Design review: a nanobody against a Bacillota phosphoesterase

The residue that stands out at this site is a glutamate near the end of a helix, with more acidic side chains around it and a tyrosine one turn back. The target is a phosphoesterase from Bacillota, and the binder is a nanobody, which reaches it through three binding loops. No binding measurement lies behind this document: the structures and all effects are predicted.

Target sequence: MKILVVSDTHRYQGNFYELLETLDDIDYVIHCGDVEGCEDEMESVCNVPFVAVAGNNDWCSFLPRERVLELCGHRIFVTHGHMYNVSSGLWRIIDEAKDRECDIALFGHTHRPTYSTDGKLQIMNPGSISLPRQSSGKPTYGILELKEDGNAVCELHEME
Starting binder sequence: QVQLQESGGGLVQAGGSLRLSCAASERTPRLMVMGWFRQGPGKEREFAAAILLWSGRTYYADSVKGRFTISRDNDKNTVYLQMNSLKPDDTAVYYCAAATKLGRRRLYDPSKYEYWGQGTQVTVSS

The two are predicted to dock like this:
Amino acid sequence: MKILVVSDTHRYQGNFYELLETLDDIDYVIHCGDVEGCEDEMESVCNVPFVAVAGNNDWCSFLPRERVLELCGHRIFVTHGHMYNVSSGLWRIIDEAKDRECDIALFGHTHRPTYSTDGKLQIMNPGSISLPRQSSGKPTYGILELKEDGNAVCELHEME
Amino acid sequence: QVQLQESGGGLVQAGGSLRLSCAASERTPRLMVMGWFRQGPGKEREFAAAILLWSGRTYYADSVKGRFTISRDNDKNTVYLQMNSLKPDDTAVYYCAAATKLGRRRLYDPSKYEYWGQGTQVTVSS
């Protein structure tokens, strides 16, 4: 299973749509928050499952603030991260993911692609596909591949 | 299940034109790309043209670029291939193909297409 992980689109979905037309064999889409009312539009163009959480700019949304997904034998914690102060460090999100018995944690909010591990736990922020803040300035996304052997591979990518 | 039906093939003199059509029988599953492949006598099936069904962005093999135009009518669930300035080397069976999980990086690869038409013969006489 190949999962596209994006975050922080902030009403500028153009790069997300371009990415959907670029990539092959995507089975699932996870959006880590700050959709700003565009979740139905983004879901409507996906021909695969689309799952989103509410970010700090989604205060009028019906989206849940967090999710635990069970996919291919993995427990995946999905949160925007603002409630865990992820700009100051990852220890709170790590603790919460472990308390929920997750082996993968996905978050956003910082607009900066990040990958880290803590034991068996993998933690990834895809950065922003729309409003990147890292020095390259390029839109970013993540790929989470859940392999048949039970391994999970996280990859961070820049668009273009 | 999606079925693709090609039409518009036939015999034409060099320098002539033909328009191929490919209709998809159903709107589900949602298709991301439709394209045309061709197979000449004694040759392998090769990419000719493709269109991304959301953006309408088009892609062509170098051998047909400038002479062939792919287009779509989403209301009719149909794509067209306008073939102008036809050459004897364009003689082939033309196959319509479609995919649900294929993007612009691999749309030239026939192994990535899930649905195929029966093919329509195009013959260009000198």

Numbering runs sequentially along each chain and does not follow an antibody scheme. The glutamate is target Glu21. Its helix also carries Gly14, Tyr17, Glu18, Leu20 and Thr22, and leads into a loop with Asp24 and Asp25. A second helix offers Glu41, Ser44 and Val45, followed by Cys46 and Asn47. In the starting model, binder Trp54 lies against Glu21, Arg57 forms a salt bridge with Glu18, and Arg105 rests on Thr22. This design is the first template.

Trial 1. The mutations are R30T/L52I. Arg30, in the first loop, has no steady target contact, and Leu52, in the second, only grazes Glu21. The pair is predicted to be strongly damaging, so the template stays. The model no longer places the binder reliably, and no new contacts can be read. Losing a positive charge near an acidic surface may contribute, but the two mutations are not separated.

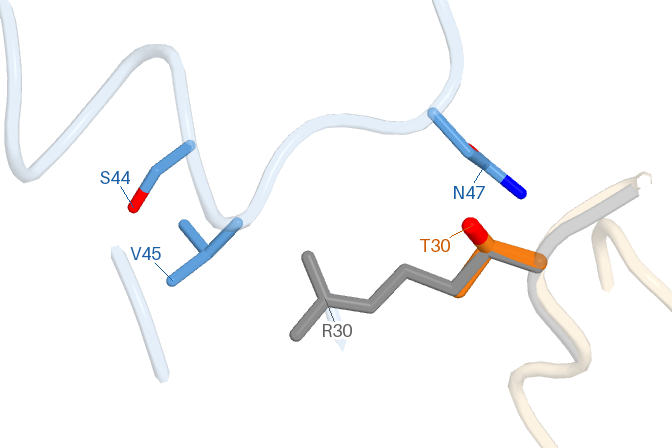
Close-up of R30T laid onto the template's pose, with the old side chain gray, the new one orange and target Ser44, Val45 and Asn47 blue. Dashes in these pictures mark polar contacts in a single prediction; the discussion ignores those that don't recur across predictions.

Trial 2. W54F/R105M changes the second and third loops. Trp54 covers Glu21, and Arg105 rests on Thr22. The result is neutral by the score, and the template is kept. The binder shifts: Phe54 now lies on Tyr17 and Glu18, while Met105 just reaches Glu21 and Asn47. Perhaps the new aromatic contact offsets what the lost arginine gave.

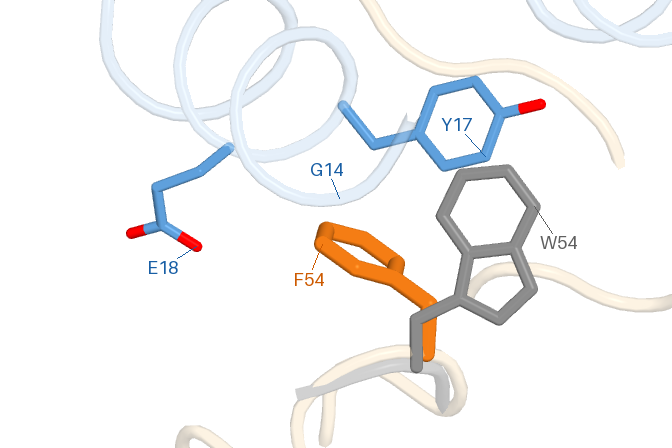
Close-up of W54F, with the old binder laid onto the new pose and target Gly14, Tyr17 and Glu18 drawn.

Trial 3. W54Y/L107R pairs the same second-loop position with one late in the third loop. Trp54 lies against Glu21, and Leu107 has no steady contact. The double mutant is a better predicted binder and becomes the template. In a shifted pose, Tyr54 hydrogen-bonds to Glu21 and also covers Val45, while the Arg107 side chain hydrogen-bonds to the backbone of Glu21. Arg57 moves its salt bridge from Glu18 to Glu21. More polar and charged groups around an acid plausibly help, though credit cannot be divided.

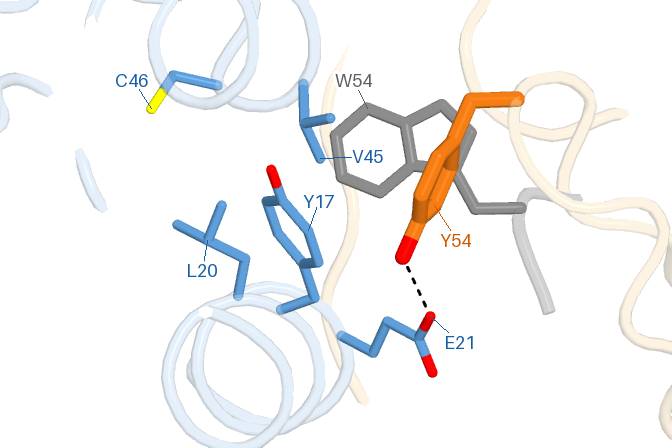
Close-up of W54Y, with target Tyr17, Leu20, Glu21, Val45 and Cys46 drawn.

Trial 4. The mutations are M32L/Y59T. Met32, in the first loop, sits on Val45 and Asn47; Tyr59, beside the second loop, has a marginal contact with Glu21. Together they are computed to be highly unfavorable, and the template is unchanged. Again the model gives no dependable placement, so the contacts do not show which mutation is responsible.

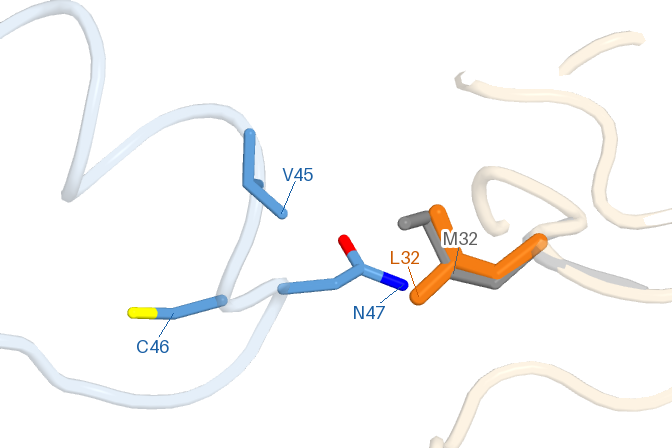
Close-up of M32L laid onto the template's pose, with target Val45, Cys46 and Asn47 drawn.

Trial 5. Y54F stands alone and removes only a hydroxyl. Tyr54 hydrogen-bonds to Glu21 and lies over Glu21 and Val45. The mutant is inferior by the score, and the template remains. Phe54 keeps only Val45, although neighboring Ser55 gains a hydrogen bond to Glu21. The likely reason is that phenylalanine cannot hydrogen-bond to the acid through its side chain.

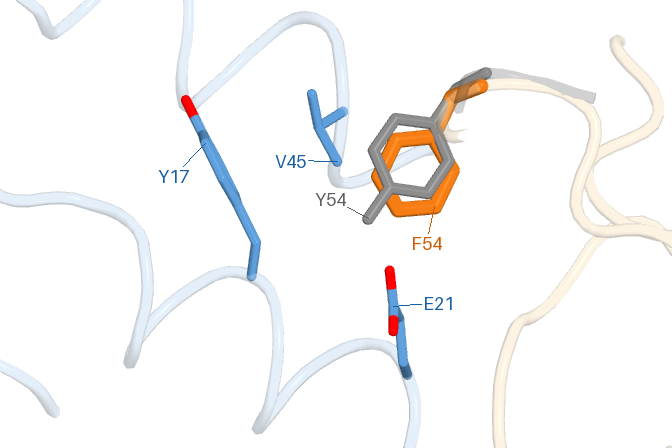
Close-up of Y54F, with target Tyr17, Glu21 and Val45 drawn.

Trial 6. A99R/E114D alters both ends of the third loop, where neither Ala99 nor Glu114 has a steady target contact. The change is predicted to boost binding and is carried forward. Arg99 forms a salt bridge with Glu21, while Asp114 still touches nothing steadily. The pose shifts: Arg30 gives up hydrogen bonds at Ser44 and Asn47 for a salt bridge with Glu41, and Met32 and Tyr54 now rest on Tyr17. Added positive charge beside the acids is the probable gain, although E114D is not tested apart.

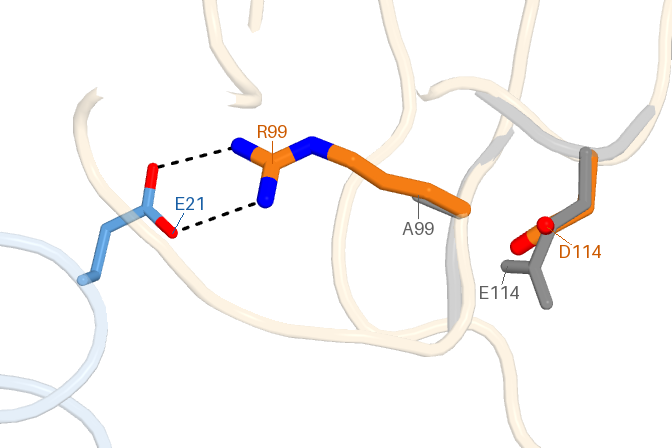
Close-up of A99R and E114D, with the old binder laid onto the new pose and target Glu21 drawn.

Trial 7. The mutations are G103K/R107H, both in the third loop. The backbone of Gly103 hydrogen-bonds to Glu21; Arg107 forms a salt bridge with that same residue and a hydrogen bond to its backbone. The pair is a much poorer predicted binder, and the template holds. Lys103 keeps the backbone bond and adds contact with Asn47, but His107 has no steady contact. Histidine, largely uncharged at neutral pH, probably cannot replace arginine here.

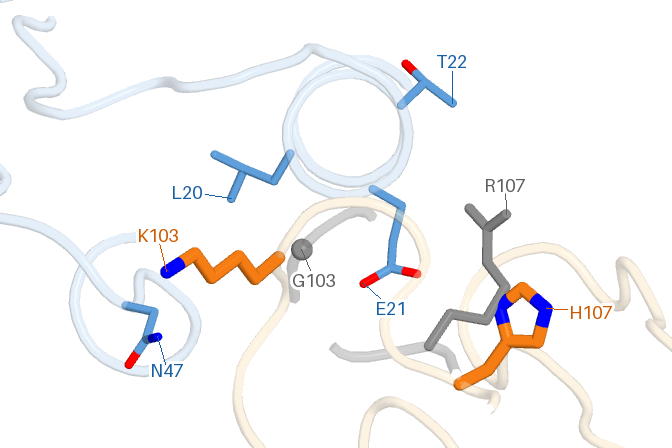
Close-up of G103K and R107H, with target Leu20, Glu21, Thr22 and Asn47 drawn.

Trial 8. R107V tests that position alone, again exchanging an arginine that holds Glu21 by salt bridge and hydrogen bond. It is predicted to diminish binding greatly, and the template stays in place. Val107 reaches nothing steadily; Tyr54 also loses Glu18, and Lys101 its hydrogen bond to the backbone of Cys46. An uncharged side chain cannot pair with the glutamate, which is the simplest explanation.

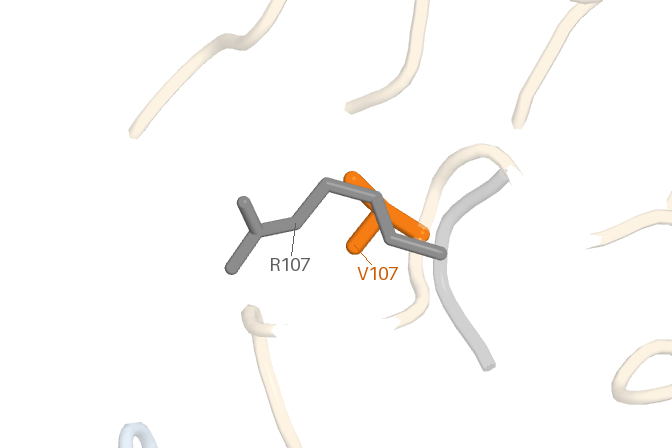
Close-up of R107V, with the old binder laid onto the new pose and no target residue close enough to be drawn.

Trial 9. L102F enlarges a side chain in the middle of the third loop. Leu102 nestles against Tyr17, Leu20 and Val45, and its backbone pairs with that of Val45. The mutation is computed to be unfavorable and is not kept. Phe102 preserves all of this and adds Glu21, yet Met32 leaves Tyr17 and Tyr54 trades Glu18 for Gly14. The bulkier ring may disturb its neighbors.

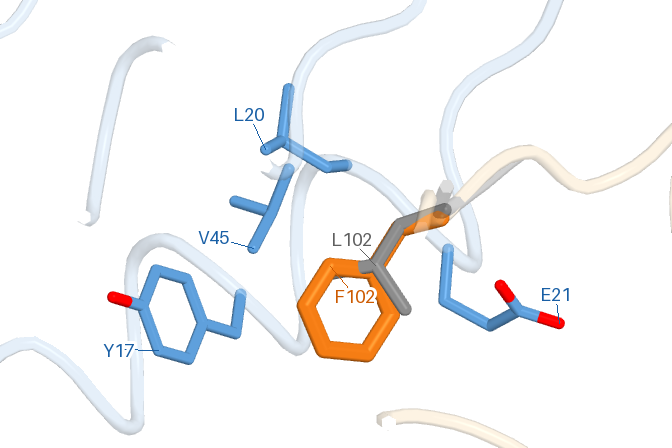
Close-up of L102F, with target Tyr17, Leu20, Glu21 and Val45 drawn.

Trial 10. R99T/T100V changes adjacent third-loop residues. Arg99 has its salt bridge with Glu21; Thr100 lightly touches Ser44 and Val45. The pair is a poorer predicted binder, leaving the template as it was. Thr99 has no steady contact, whereas Val100 keeps the same light touch. Loss of the charge at 99 is the likelier cause, but not an isolated one.

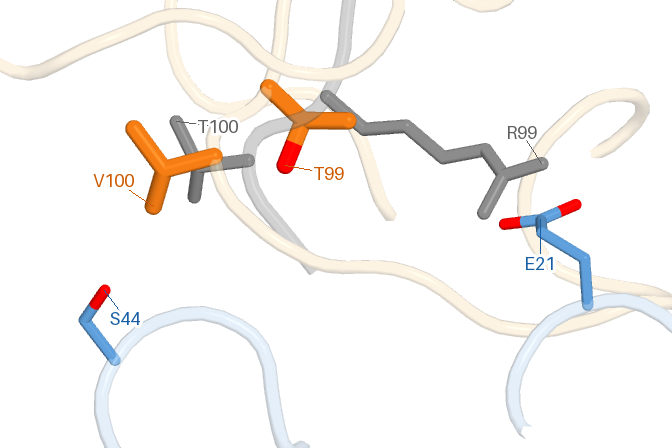
Close-up of R99T and T100V, with target Glu21 and Ser44 drawn.

Trial 11. With L102M/R105H, the residues replaced are Leu102, set against Tyr17, Leu20 and Val45, and Arg105, now in a salt bridge with Asp25. The double mutant is inferior by the score, and the template persists. Met102 keeps its backbone pairing but swaps Tyr17 for Glu21, and His105 makes no steady contact. The missing charge pair at Asp25 may account for part of the loss.

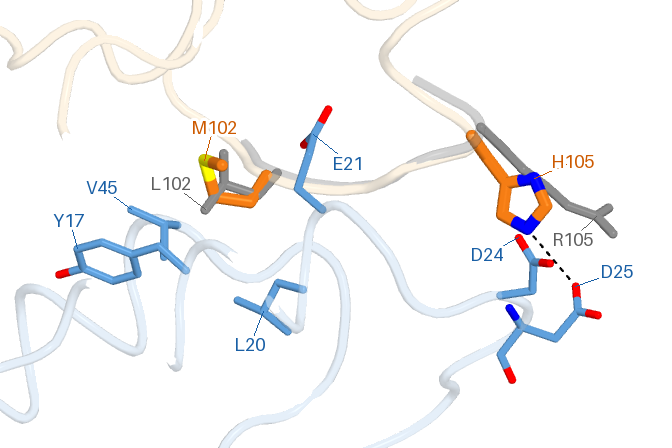
Close-up of L102M and R105H, with target Tyr17, Leu20, Glu21, Asp24, Asp25 and Val45 drawn.

Trial 12. Y54W puts tryptophan back in the second loop, now in the shifted pose. Tyr54 lies on Tyr17 and Glu18, hydrogen-bonding to Glu18 and to the backbone of Tyr17. The single mutation is predicted to be advantageous and gives a new template. Trp54 spreads over Gly14, Tyr17 and Glu21, and its side chain hydrogen-bonds to the backbone of Gly14. Its larger aromatic surface probably outweighs the lost bond to Glu18.

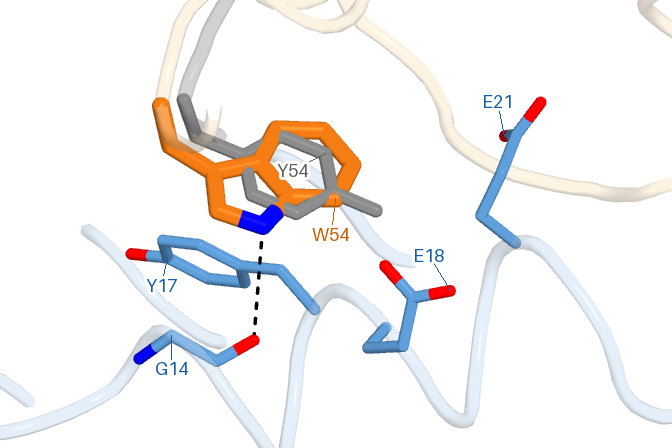
Close-up of Y54W, with target Gly14, Tyr17, Glu18 and Glu21 drawn.

Trial 13. W54Y/R104N reverses that change and adds one in the third loop. Arg104 forms a salt bridge with Asp24, rests on Thr22 and pairs its backbone with that of Glu21. The combination is predicted to be severely damaging, and the template stands. Tyr54 returns to Tyr17 and Glu18, while Asn104 moves to Ile26. Since tyrosine at 54 alone costs less, losing the arginine's charge probably adds to the damage.

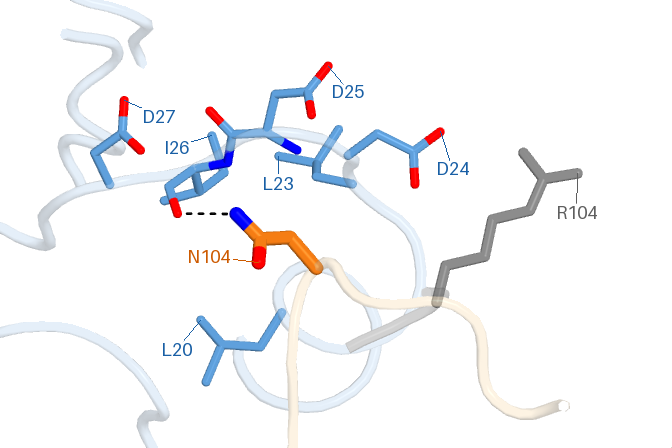
Close-up of R104N, with the old binder laid onto the new pose and target Leu20, Leu23, Asp24, Asp25, Ile26 and Asp27 drawn.

Trial 14. The mutations are M32I/G103P. Met32 rests on Tyr17 and Val45, and the backbone of Gly103 hydrogen-bonds to Glu21. The pair is far inferior by the score, and the template is retained. The binder's placement becomes unreliable, so contacts cannot be compared. Proline stiffens the chain, which may not suit this spot, but isoleucine could share the blame.

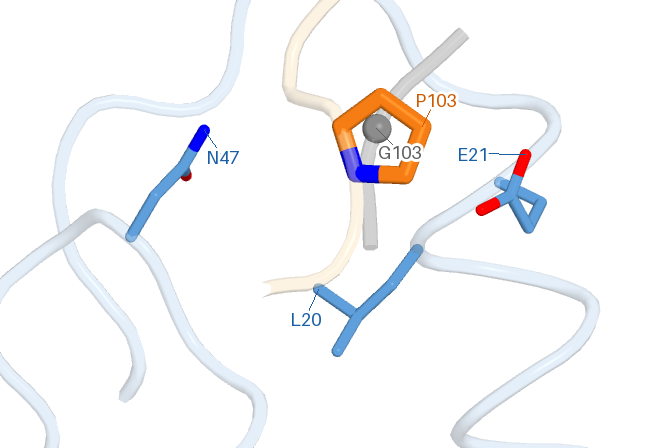
Close-up of G103P, with target Leu20, Glu21 and Asn47 drawn.

Trial 15. M32A/G103S revisits the same two positions, with the same contacts at stake. It too is a much poorer predicted binder, and the template does not change. No trustworthy pose emerges. Alanine offers far less greasy surface than methionine, a possible reason, though the serine is not tested separately.

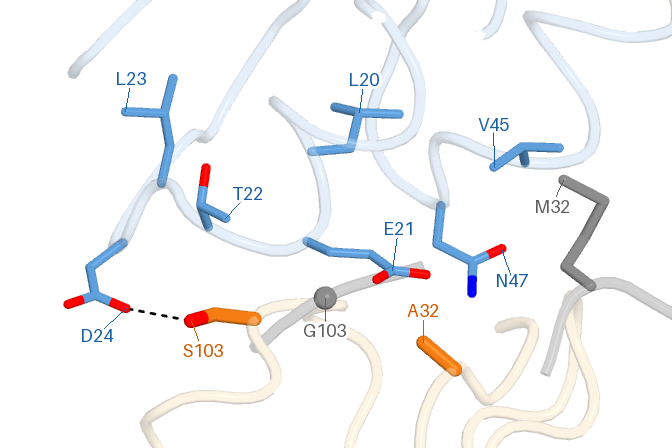
Close-up of M32A and G103S, with target Leu20, Glu21, Thr22, Leu23, Asp24, Val45 and Asn47 drawn.

Trial 16. S55Y/R105K joins a second-loop residue that grazes Glu18 to the arginine bridging Asp25. The mutations are computed to be very unfavorable together, and the template is kept. Lys105 preserves the salt bridge. Tyr55 settles on Gly14 and Tyr17, while Trp54 loses its contacts with Gly14 and Leu52 leaves Glu21. The added bulk at 55 may crowd Trp54 aside.

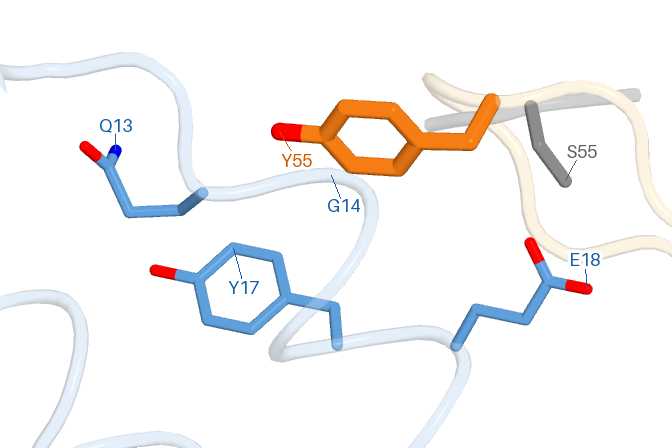
Close-up of S55Y, with target Gln13, Gly14, Tyr17 and Glu18 drawn.

The best design overall is the one from trial 12. It differs from the start by A99R, L107R and E114D, with tryptophan again at 54, and is a far better predicted binder than the starting design.

Final binder sequence: QVQLQESGGGLVQAGGSLRLSCAASERTPRLMVMGWFRQGPGKEREFAAAILLWSGRTYYADSVKGRFTISRDNDKNTVYLQMNSLKPDDTAVYYCAARTKLGRRRRYDPSKYDYWGQGTQVTVSS

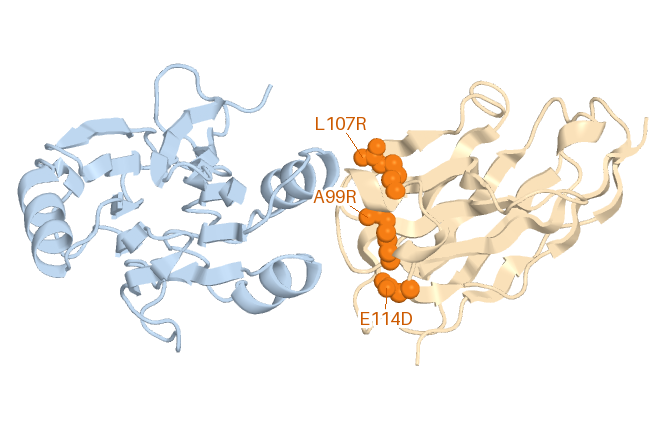
The whole final complex, with the target pale blue, the binder pale orange and the side chains that differ from the start shown as orange spheres.

What this target wants, so far as the predictions favor anything, is positive charge around its acids and a snug, greasy center. Arg107 on Glu21 has the clearest support, since valine alone there is strongly damaging. Arg99 on Glu21 and Arg104 on Asp24 look valuable too, but were changed only in company. At 105, a positive charge can reach Asp25, yet no trial isolates its worth.

Position 54 needs a broad aromatic. Tryptophan is favored over tyrosine in the final pose, and tyrosine over phenylalanine in an earlier one. Leu102 fits between Tyr17, Leu20 and Val45; phenylalanine is worse alone, and methionine worse in a pair. Met32 and Gly103 are best left alone for now, because every pair that alters either one loses, though neither is tested singly.

The predictions advise against replacing the arginines that face acids with neutral side chains, and against assuming that more contact means a better design: Phe102 gains a contact and still loses. Extra bulk at 55 is also suspect, with the doubt that R105K came with it.